# Shaping a minibinder against phosphinothricin acetyltransferase

The surface this binder covers on phosphinothricin acetyltransferase is an alanine-rich helix face, a neighbouring strand, and surrounding loops that carry several arginines. All structures and binding outcomes here are computed, and none comes from an experiment.

Target: MEQDKAIVIRPSRETDVDAMLAIYRRHIRRGIEDGVDDSDTPQPDDLRERRKNLKNRRFPHVVAIKGGVVVGYAYVVLFRKRPAYRYTVKHSIYVHHDHIGQGVGSLLMRGLIDACAAAGFRQMIGYIDADNVASLALHERFGFARVGLLPGVAYRYGRWADSVMVQRSLGSGTTTAPPPPALSTR

Starting 67-residue binder: EEDFTDKEESAAMEMMLALVLANGFGQFEGKSIDEVRADFAEAVPPRLAAYIARQFKERGLDTSILQ

Structure prediction before any mutation:
């Protein structure tokens, strides 16, 4: 009852994947309805495998839970796979359509930023549709700066779309050198 | 310098995540920050606790979370 209103952020579990797939498919269905098309859409097993690989490599992958239901998820990947970029991540955040405007995105963002800092990452990057004023405002409130505009970088809903590149530091950012590579078996 | 098994490192990272999320959200998996700190104090050997404290400092995390 009152617990149904509280949104909890936690690391994702294997049992969350079906709910994540449902959220993801709703997002891509909107693009597909405009005839966009592409067989590059991840399969269910691809999403499950991505989550598993990210978790095994200690890349944050979190869910938002409301009343026992997954209402959003977020994760990061390397901004670029080259070794020099190993401290820089790019986020992806997905909110269940029926829970937009309830602060889910803000809580996921906060949880992801905190988890990435704890994991030792030093920079977080996002790409935001230039017409998504709400998301741009949200990122500004979370300390992201606009660092670029990518005109016409995407084609969806029958039109070319601009993307705003945003960036913030994590943890100590660039004020200290990163520690030596994590030990061991990796 | 210090030599930790993979299991020990994984436990340290999980505890660091729990501490950070409990501090930021007021709870982690139903536990308050005080409860997470108590679990940390009880379950984590002093050598690993020192490692975690160093990681907090090196990663620019708020070290008061550990108090």
């Amino acid at each position: 009852m009152e617990q149904d209103k509280a949104i909890v952020i936690r690391p994702s579990r294997e049992t969350d994947v079906d709910a994540m797939l449902a959220i993801y498919r709703r997002h891509i269905r909107r693009g597909i309805e405009d005839g966009v098309d592409d067989s590059d859409t991840p399969q269910p097993d691809d999403l499950r495998e991505r989550r598993k690989n990210l978790k095994n490599r200690r890349f944050p992958h979190v869910v938002a839970i409301k009343g026992g239901v997954v209402v959003g998820y977020a994760y990061v990947v390397l901004f670029r796979k080259r070794p020099a970029y190993r401290y820089t991540v790019k986020h992806s955040i997905y909110v269940h359509h029926d829970h937009i405007g309830q602060g889910v995105g803000s809580l996921l963002m906060r949880g992801l930023i905190d988890a990435c800092a704890a994991a030792g990452f030093r920079q977080m990057i996002g790409y935001i549709d230039a017409d998504n004023v709400a998301s741009l405002a949200l990122h500004e409130r979370f300390g992201f700066a606009r660092v670029g505009l990518l005109p016409g970088v995407a084609y969806r809903y029958g039109r070319w779309a601009d993307s705003v590149m945003v960036q913030r530091s994590l943890g100590s950012g660039t004020t200290t050198a990163p520690p030596p590579p994590a030990l061991s078996t990796r | 310098e210090e030599d930790f098994t993979d299991k020990e490192e994984s436990a340290a990272m999980e505890m660091m995540l729990a501490l950070v999320l409990a501090n930021g959200f007021g709870q982690f998996e139903g536990k308050s920050i005080d409860e997470v700190r108590a679990d940390f104090a009880e379950a984590v050997p002093p050598r690993l606790a020192a490692y975690i404290a160093r990681q907090f400092k090196e990663r620019g995390l708020d070290t008061s979370i550990l108090q």

Each mutant is built on the running best and compared with it. Mutated residues always belong to the binder.

## Ala for Asp6, Phe for Leu21

This mutant puts alanine in place of Asp6 and phenylalanine in place of Leu21, both in helix 1. The starting design has no reliable pose, so their original contacts are unknown.

Predicted affinity rises sharply, and both mutations carry forward. Phe21 lies against target Ile9, Arg10, Val62, Gly111 and Ala115, while Ala6 grazes target Arg58. Covering that largely nonpolar patch may help, but neither mutation can take sole credit.

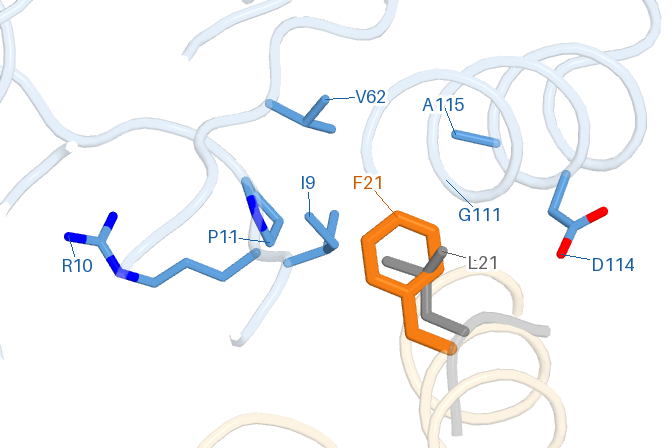
Phenylalanine (orange) in place of Leu21 (gray), with target residues including Ile9, Val62 and Ala115 in blue. The close-ups each come from a single predicted structure, whose polar contacts are dashed; a bond that most other predictions lack is treated as absent in the text.

## Glu for Thr63

Glutamate goes in place of Thr63, a loop residue with no consistent target contact.

The mutation is predicted to be harmless but no help, so threonine stays. Glutamate finds no steady partner either.

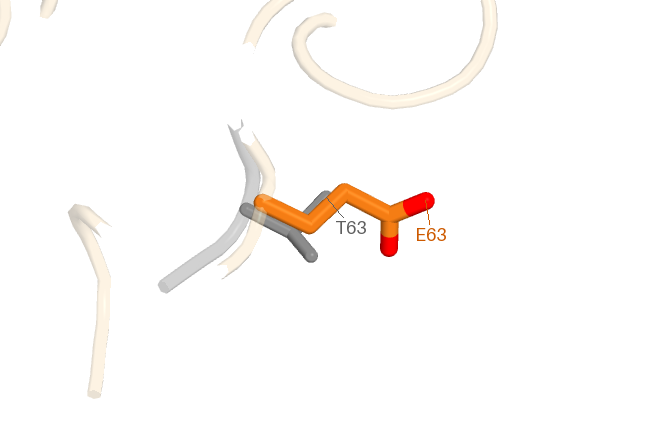
Glutamate in place of Thr63, with no target residue close enough to show.

## Tyr for Met13, Arg for Met16

Helix 1 takes tyrosine in place of Met13, which rests against target Arg58, and arginine in place of Met16, which brushes target Ala118.

The pair is predicted to improve binding and is kept. Tyr13 contacts target Arg58 and Ala119, and Arg16 hydrogen-bonds to the backbone of target Ala118. Either could contribute: rings offer broad packing surfaces, and carbonyls near a helix end are often free to accept hydrogen bonds.

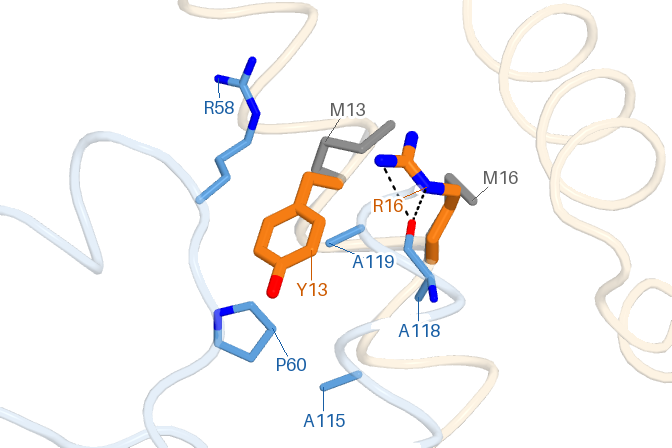
Tyrosine and arginine in place of Met13 and Met16, near target Arg58, Ala118 and Ala119.

## Glu for Ala6, Arg for Glu9, Val for Leu17

Here helix 1 has glutamate in place of Ala6, now without a steady contact; arginine in place of Glu9, which skims target Arg58; and valine in place of Leu17, which contacts target Ala115.

The predicted effect is positive, making this the running best. Glu6 forms a salt bridge with target Arg58, a plausible but unisolated source of the gain. Arg9 lightly contacts target Arg58, Ser184 and Thr185, and Val17 just reaches target Pro11.

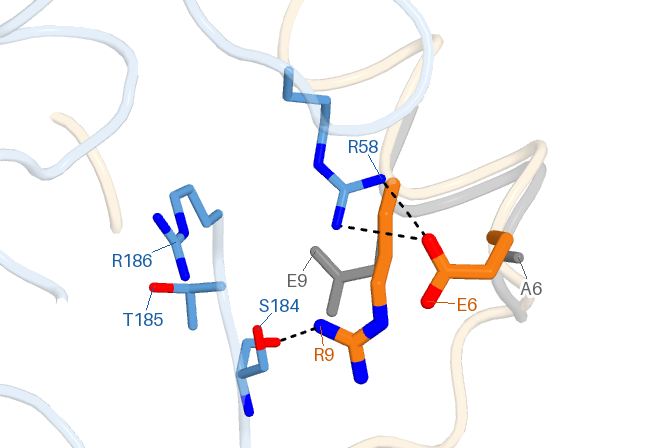
Glutamate and arginine in place of Ala6 and Glu9, near target Arg58 and Thr185.

## Ala for Phe21, Lys for Glu29

Alanine goes in place of Phe21, which covers the nonpolar patch, now including target Pro11. Lysine goes in place of loop residue Glu29, which salt-bridges target Arg13.

Predicted affinity falls steeply, and no reliable pose remains. Lost packing, charge repulsion or both could explain it.

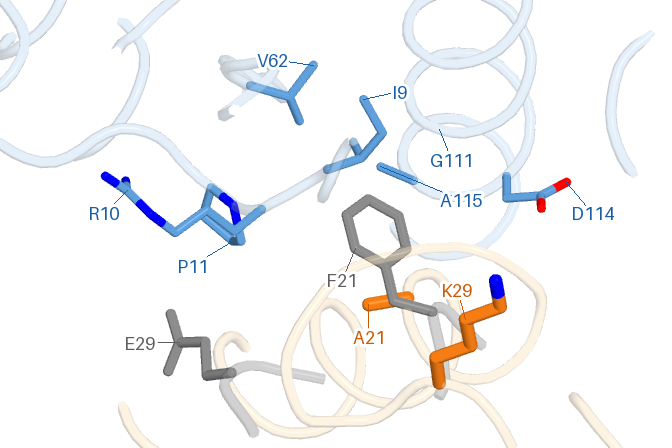
Alanine and lysine in place of Phe21 and Glu29, overlaid on the earlier pose with target Ile9 and Val62.

## Ala for Arg9, Phe for Tyr13, Tyr for Phe21

This mutant has alanine in place of Arg9, phenylalanine in place of Tyr13 and tyrosine in place of Phe21. Arg9 makes only glancing contacts, Tyr13 meets target Arg58 and Ala119, and Phe21 covers the patch.

The combination is predicted to impair binding severely and cannot be placed confidently. Burying a hydroxyl at position 21 is one possible cost.

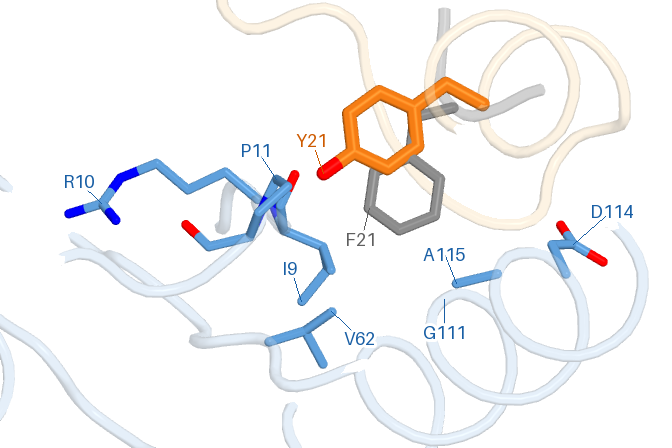
Tyrosine in place of Phe21, overlaid on the earlier pose near target Val62 and Gly111.

## Glu for Arg9, Ala for Leu61

Glutamate goes in place of Arg9, near target Arg58, and alanine in place of Leu61, a loop residue lying against target Ala117 and Ala118.

The predicted effect is strongly negative, with no dependable pose. Earlier designs dock with Glu9, so suspicion leans toward the lost leucine packing.

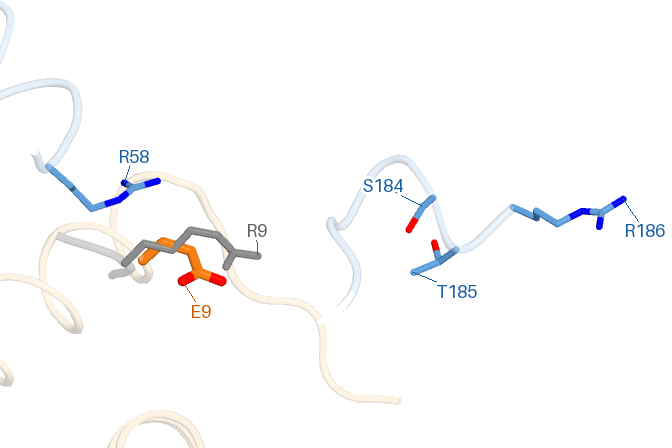
Glutamate in place of Arg9, near target Arg58 and Thr185.

## Tyr for Val20, Glu for Phe21, His for Gln55

The mutations are tyrosine in place of Val20, which contacts target Asp114; glutamate in place of Phe21 on the patch; and histidine in place of Gln55, which grazes target Thr185 from helix 3.

Together they are predicted to be very harmful, leaving the pose uncertain. A buried charge or crowding by the tyrosine may be responsible.

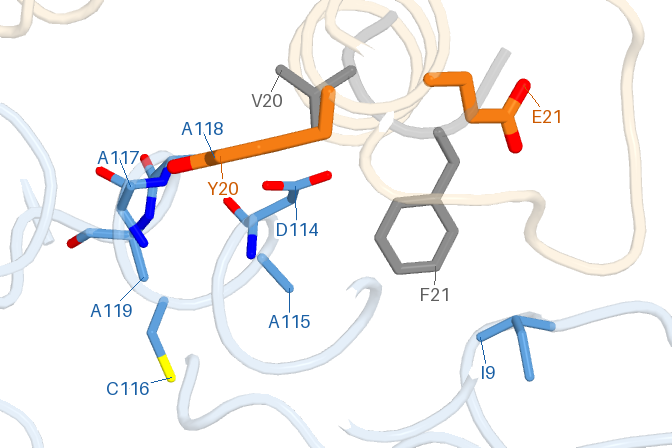
Tyrosine and glutamate in place of Val20 and Phe21, overlaid on the earlier pose near target Asp114 and Ala115.

## Leu for Val17, Arg for Glu29, Ile for Leu61

This mutant carries leucine in place of Val17, arginine in place of Glu29 and isoleucine in place of Leu61. The old residues respectively brush target Pro11, pair with target Arg13, and cover target Ala117 and Ala118.

Predicted affinity falls far, and the pose shifts. Leu17 meets target Ala115, Arg29 only skims target Val8, and Ile61 has no steady partner. New contacts form elsewhere, but binder Phe25, Phe28 and Arg59 lose theirs with target Gly111, Pro11 and Ala118, respectively. Disturbing both loop anchors probably lets the binder slide.

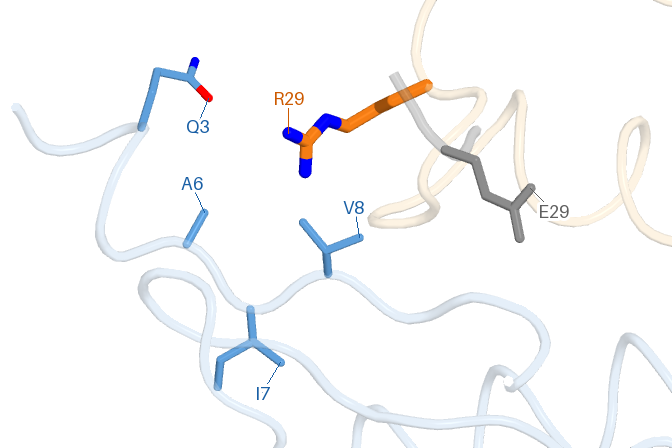
Arginine in place of Glu29 near target Val8, with the old binder overlaid on the new pose.

## Tyr for Phe21, His for Tyr51

Tyrosine goes in place of Phe21 on the patch, and histidine in place of Tyr51, which contacts target Thr185 from helix 3.

The predicted effect is heavily negative, and no clear pose emerges. Both Tyr21 mutants fare badly, suggesting an unwelcome hydroxyl, though neither tests it alone.

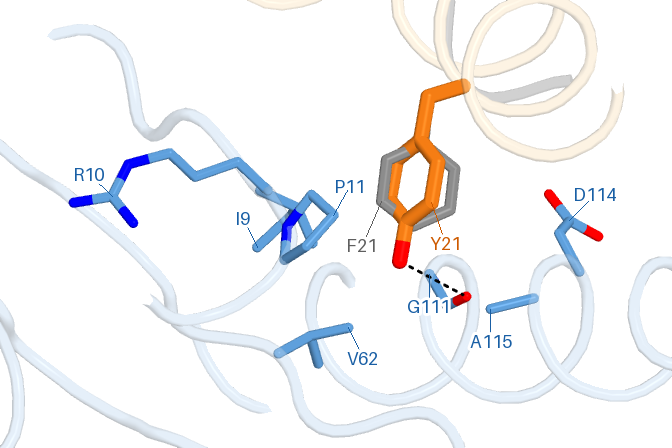
Tyrosine in place of Phe21, near target Ile9, Val62 and Ala115.

## Leu for Phe25, Tyr for Glu29

Leucine goes in place of Phe25, a helix 1 residue touching target Ile9, Leu107, Arg110 and Gly111. Tyrosine goes in place of Glu29, the partner of target Arg13.

This is predicted to impair binding. Leu25 retains only target Ile9 and Arg110, while Tyr29 trades the salt bridge for contact with target Arg10 and Pro11. Binder Val20 gains target Ala118, but binder Arg59 loses its hydrogen bond to target Ala119. The losses apparently outweigh the gains.

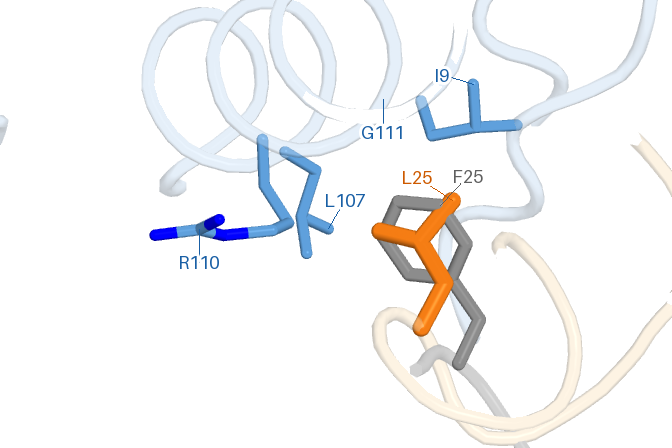
Leucine in place of Phe25, near target Ile9, Leu107 and Arg110.

## Tyr for Gln27, Met for Leu61

The loops receive tyrosine in place of Gln27, which just reaches target Val8, and methionine in place of Leu61, which covers target Ala117 and Ala118.

Predicted affinity falls sharply, with no trustworthy pose to show why. Flexible methionine may fit the alanines less well, or the tyrosine may interfere.

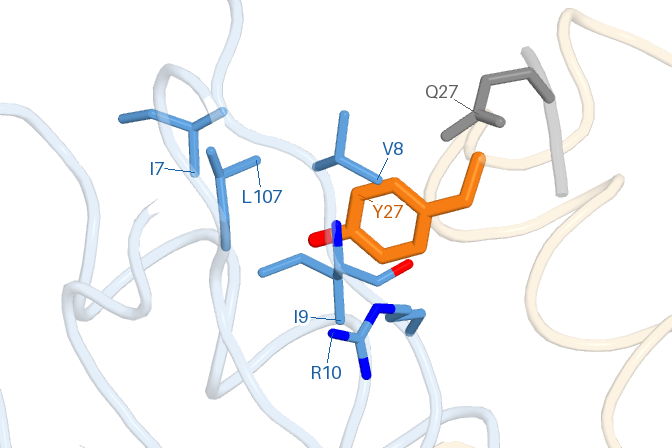
Tyrosine in place of Gln27, overlaid on the earlier pose near target Val8 and Ile9.

## His for Phe21

The only mutation is histidine in place of Phe21, on the patch around target Val62 and Gly111.

It is predicted to be very harmful, and the binder no longer docks reliably. Histidine keeps a flat ring, so its polarity is the likely problem.

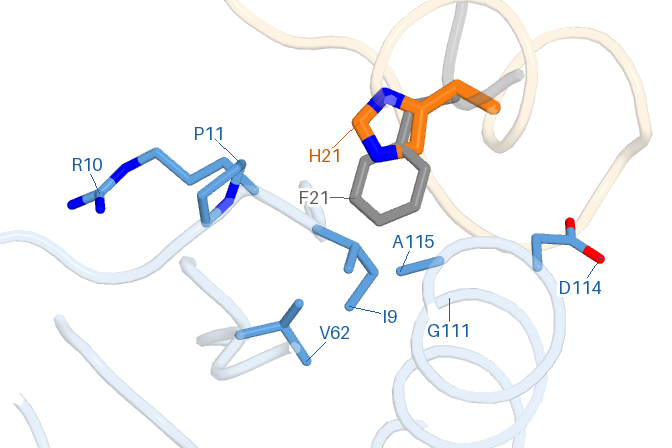
Histidine in place of Phe21, overlaid on the earlier pose near target Val62 and Gly111.

## Asp for Glu6, Trp for Tyr13, Tyr for Phe28

This mutant has aspartate in place of Glu6 and tryptophan in place of Tyr13, both contacts of target Arg58. It also has tyrosine in place of Phe28, a loop residue resting on target Pro11.

The predicted effect is strongly negative, and the pose is unresolved. The shorter acid may miss the salt bridge, or the larger rings may not fit.

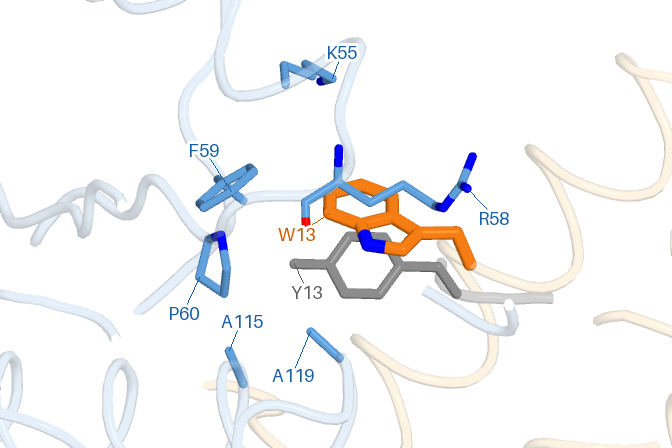
Tryptophan in place of Tyr13, overlaid on the earlier pose near target Arg58 and Ala119.

## Arg for Glu1, Met for Phe21, Lys for Leu61

Arginine goes in place of Glu1, which contacts target Leu183; methionine in place of Phe21 on the patch; and lysine in place of Leu61, beside target Ala117 and Ala118.

The set is predicted to impair binding greatly, leaving no credible pose. Lysine seems a poor match for alanines, but the other mutations may contribute.

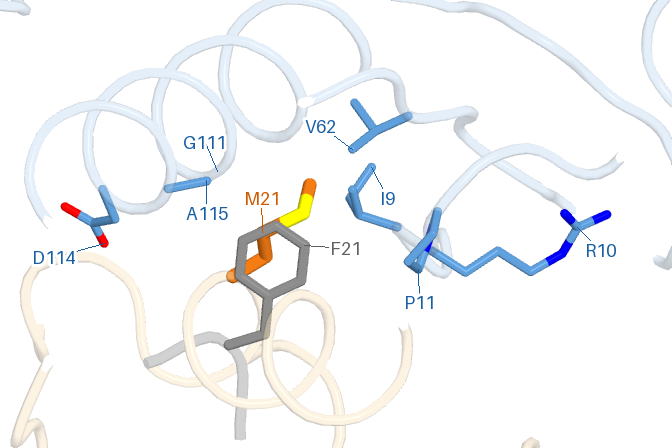
Methionine in place of Phe21, near target Ile9, Val62 and Gly111.

## Leu for Phe21

Leucine, the starting residue, goes in place of Phe21, which touches target Ile9, Arg10, Pro11, Val62, Gly111 and Ala115.

Predicted affinity rises, and the mutation is kept. Leu21 contacts just target Gly111, while binder Val20 gains target Ala118. The contacts alone do not explain this; perhaps the smaller side chain lets the helix settle better.

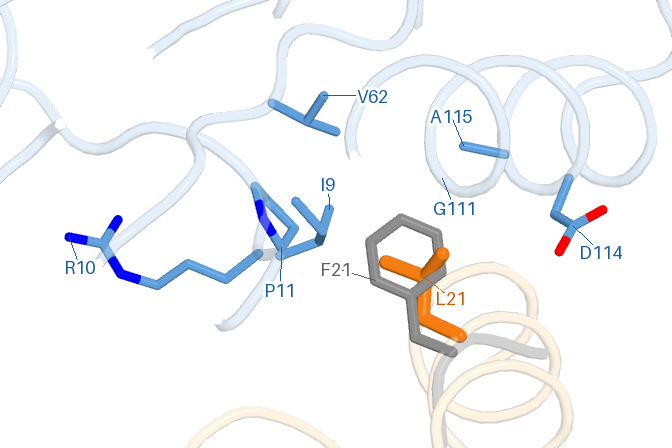
Leucine in place of Phe21, near target Val62, Gly111 and Ala115.

## What this target wants

That last mutant is the best overall: EEDFTEKERSAAYEMRVALVLANGFGQFEGKSIDEVRADFAEAVPPRLAAYIARQFKERGLDTSILQ

It differs from the start by Glu6, Arg9, Tyr13, Arg16 and Val17, and is predicted to bind far better, with a confidently modelled interface.

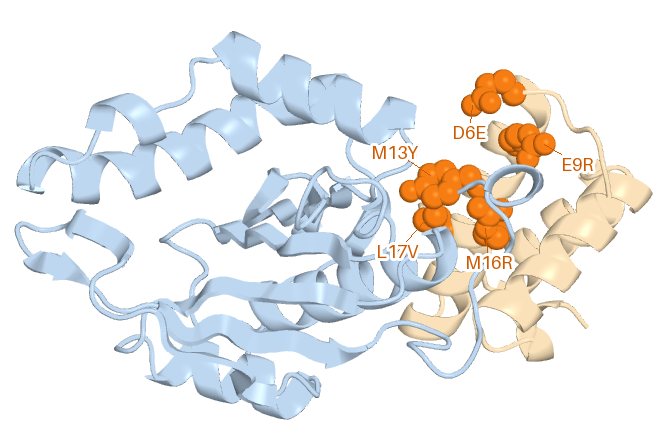
The final complex, with the target pale blue, the binder pale orange and side chains that differ from the start as orange spheres.

The predictions favor a nonpolar centre: binder Val20 and Leu21 against the target helix, aromatic Phe25 and Phe28 reaching the strand, and Leu61 over target Ala117 and Ala118. Position 21 has the cleanest evidence, with leucine ahead of phenylalanine and histidine far behind.

Around that centre, they favor glutamates at binder positions 6 and 29, facing target Arg58 and Arg13, and tyrosine at 13 against target Arg58. Binder Arg16 and Arg59 hydrogen-bond to the backbone at the end of the target helix, while binder Arg9 and Tyr51 bond to target Thr185.

They disfavor polar residues at binder position 21. Replacing binder Glu29 or Leu61 also looks risky, although that evidence comes entirely from combined mutations.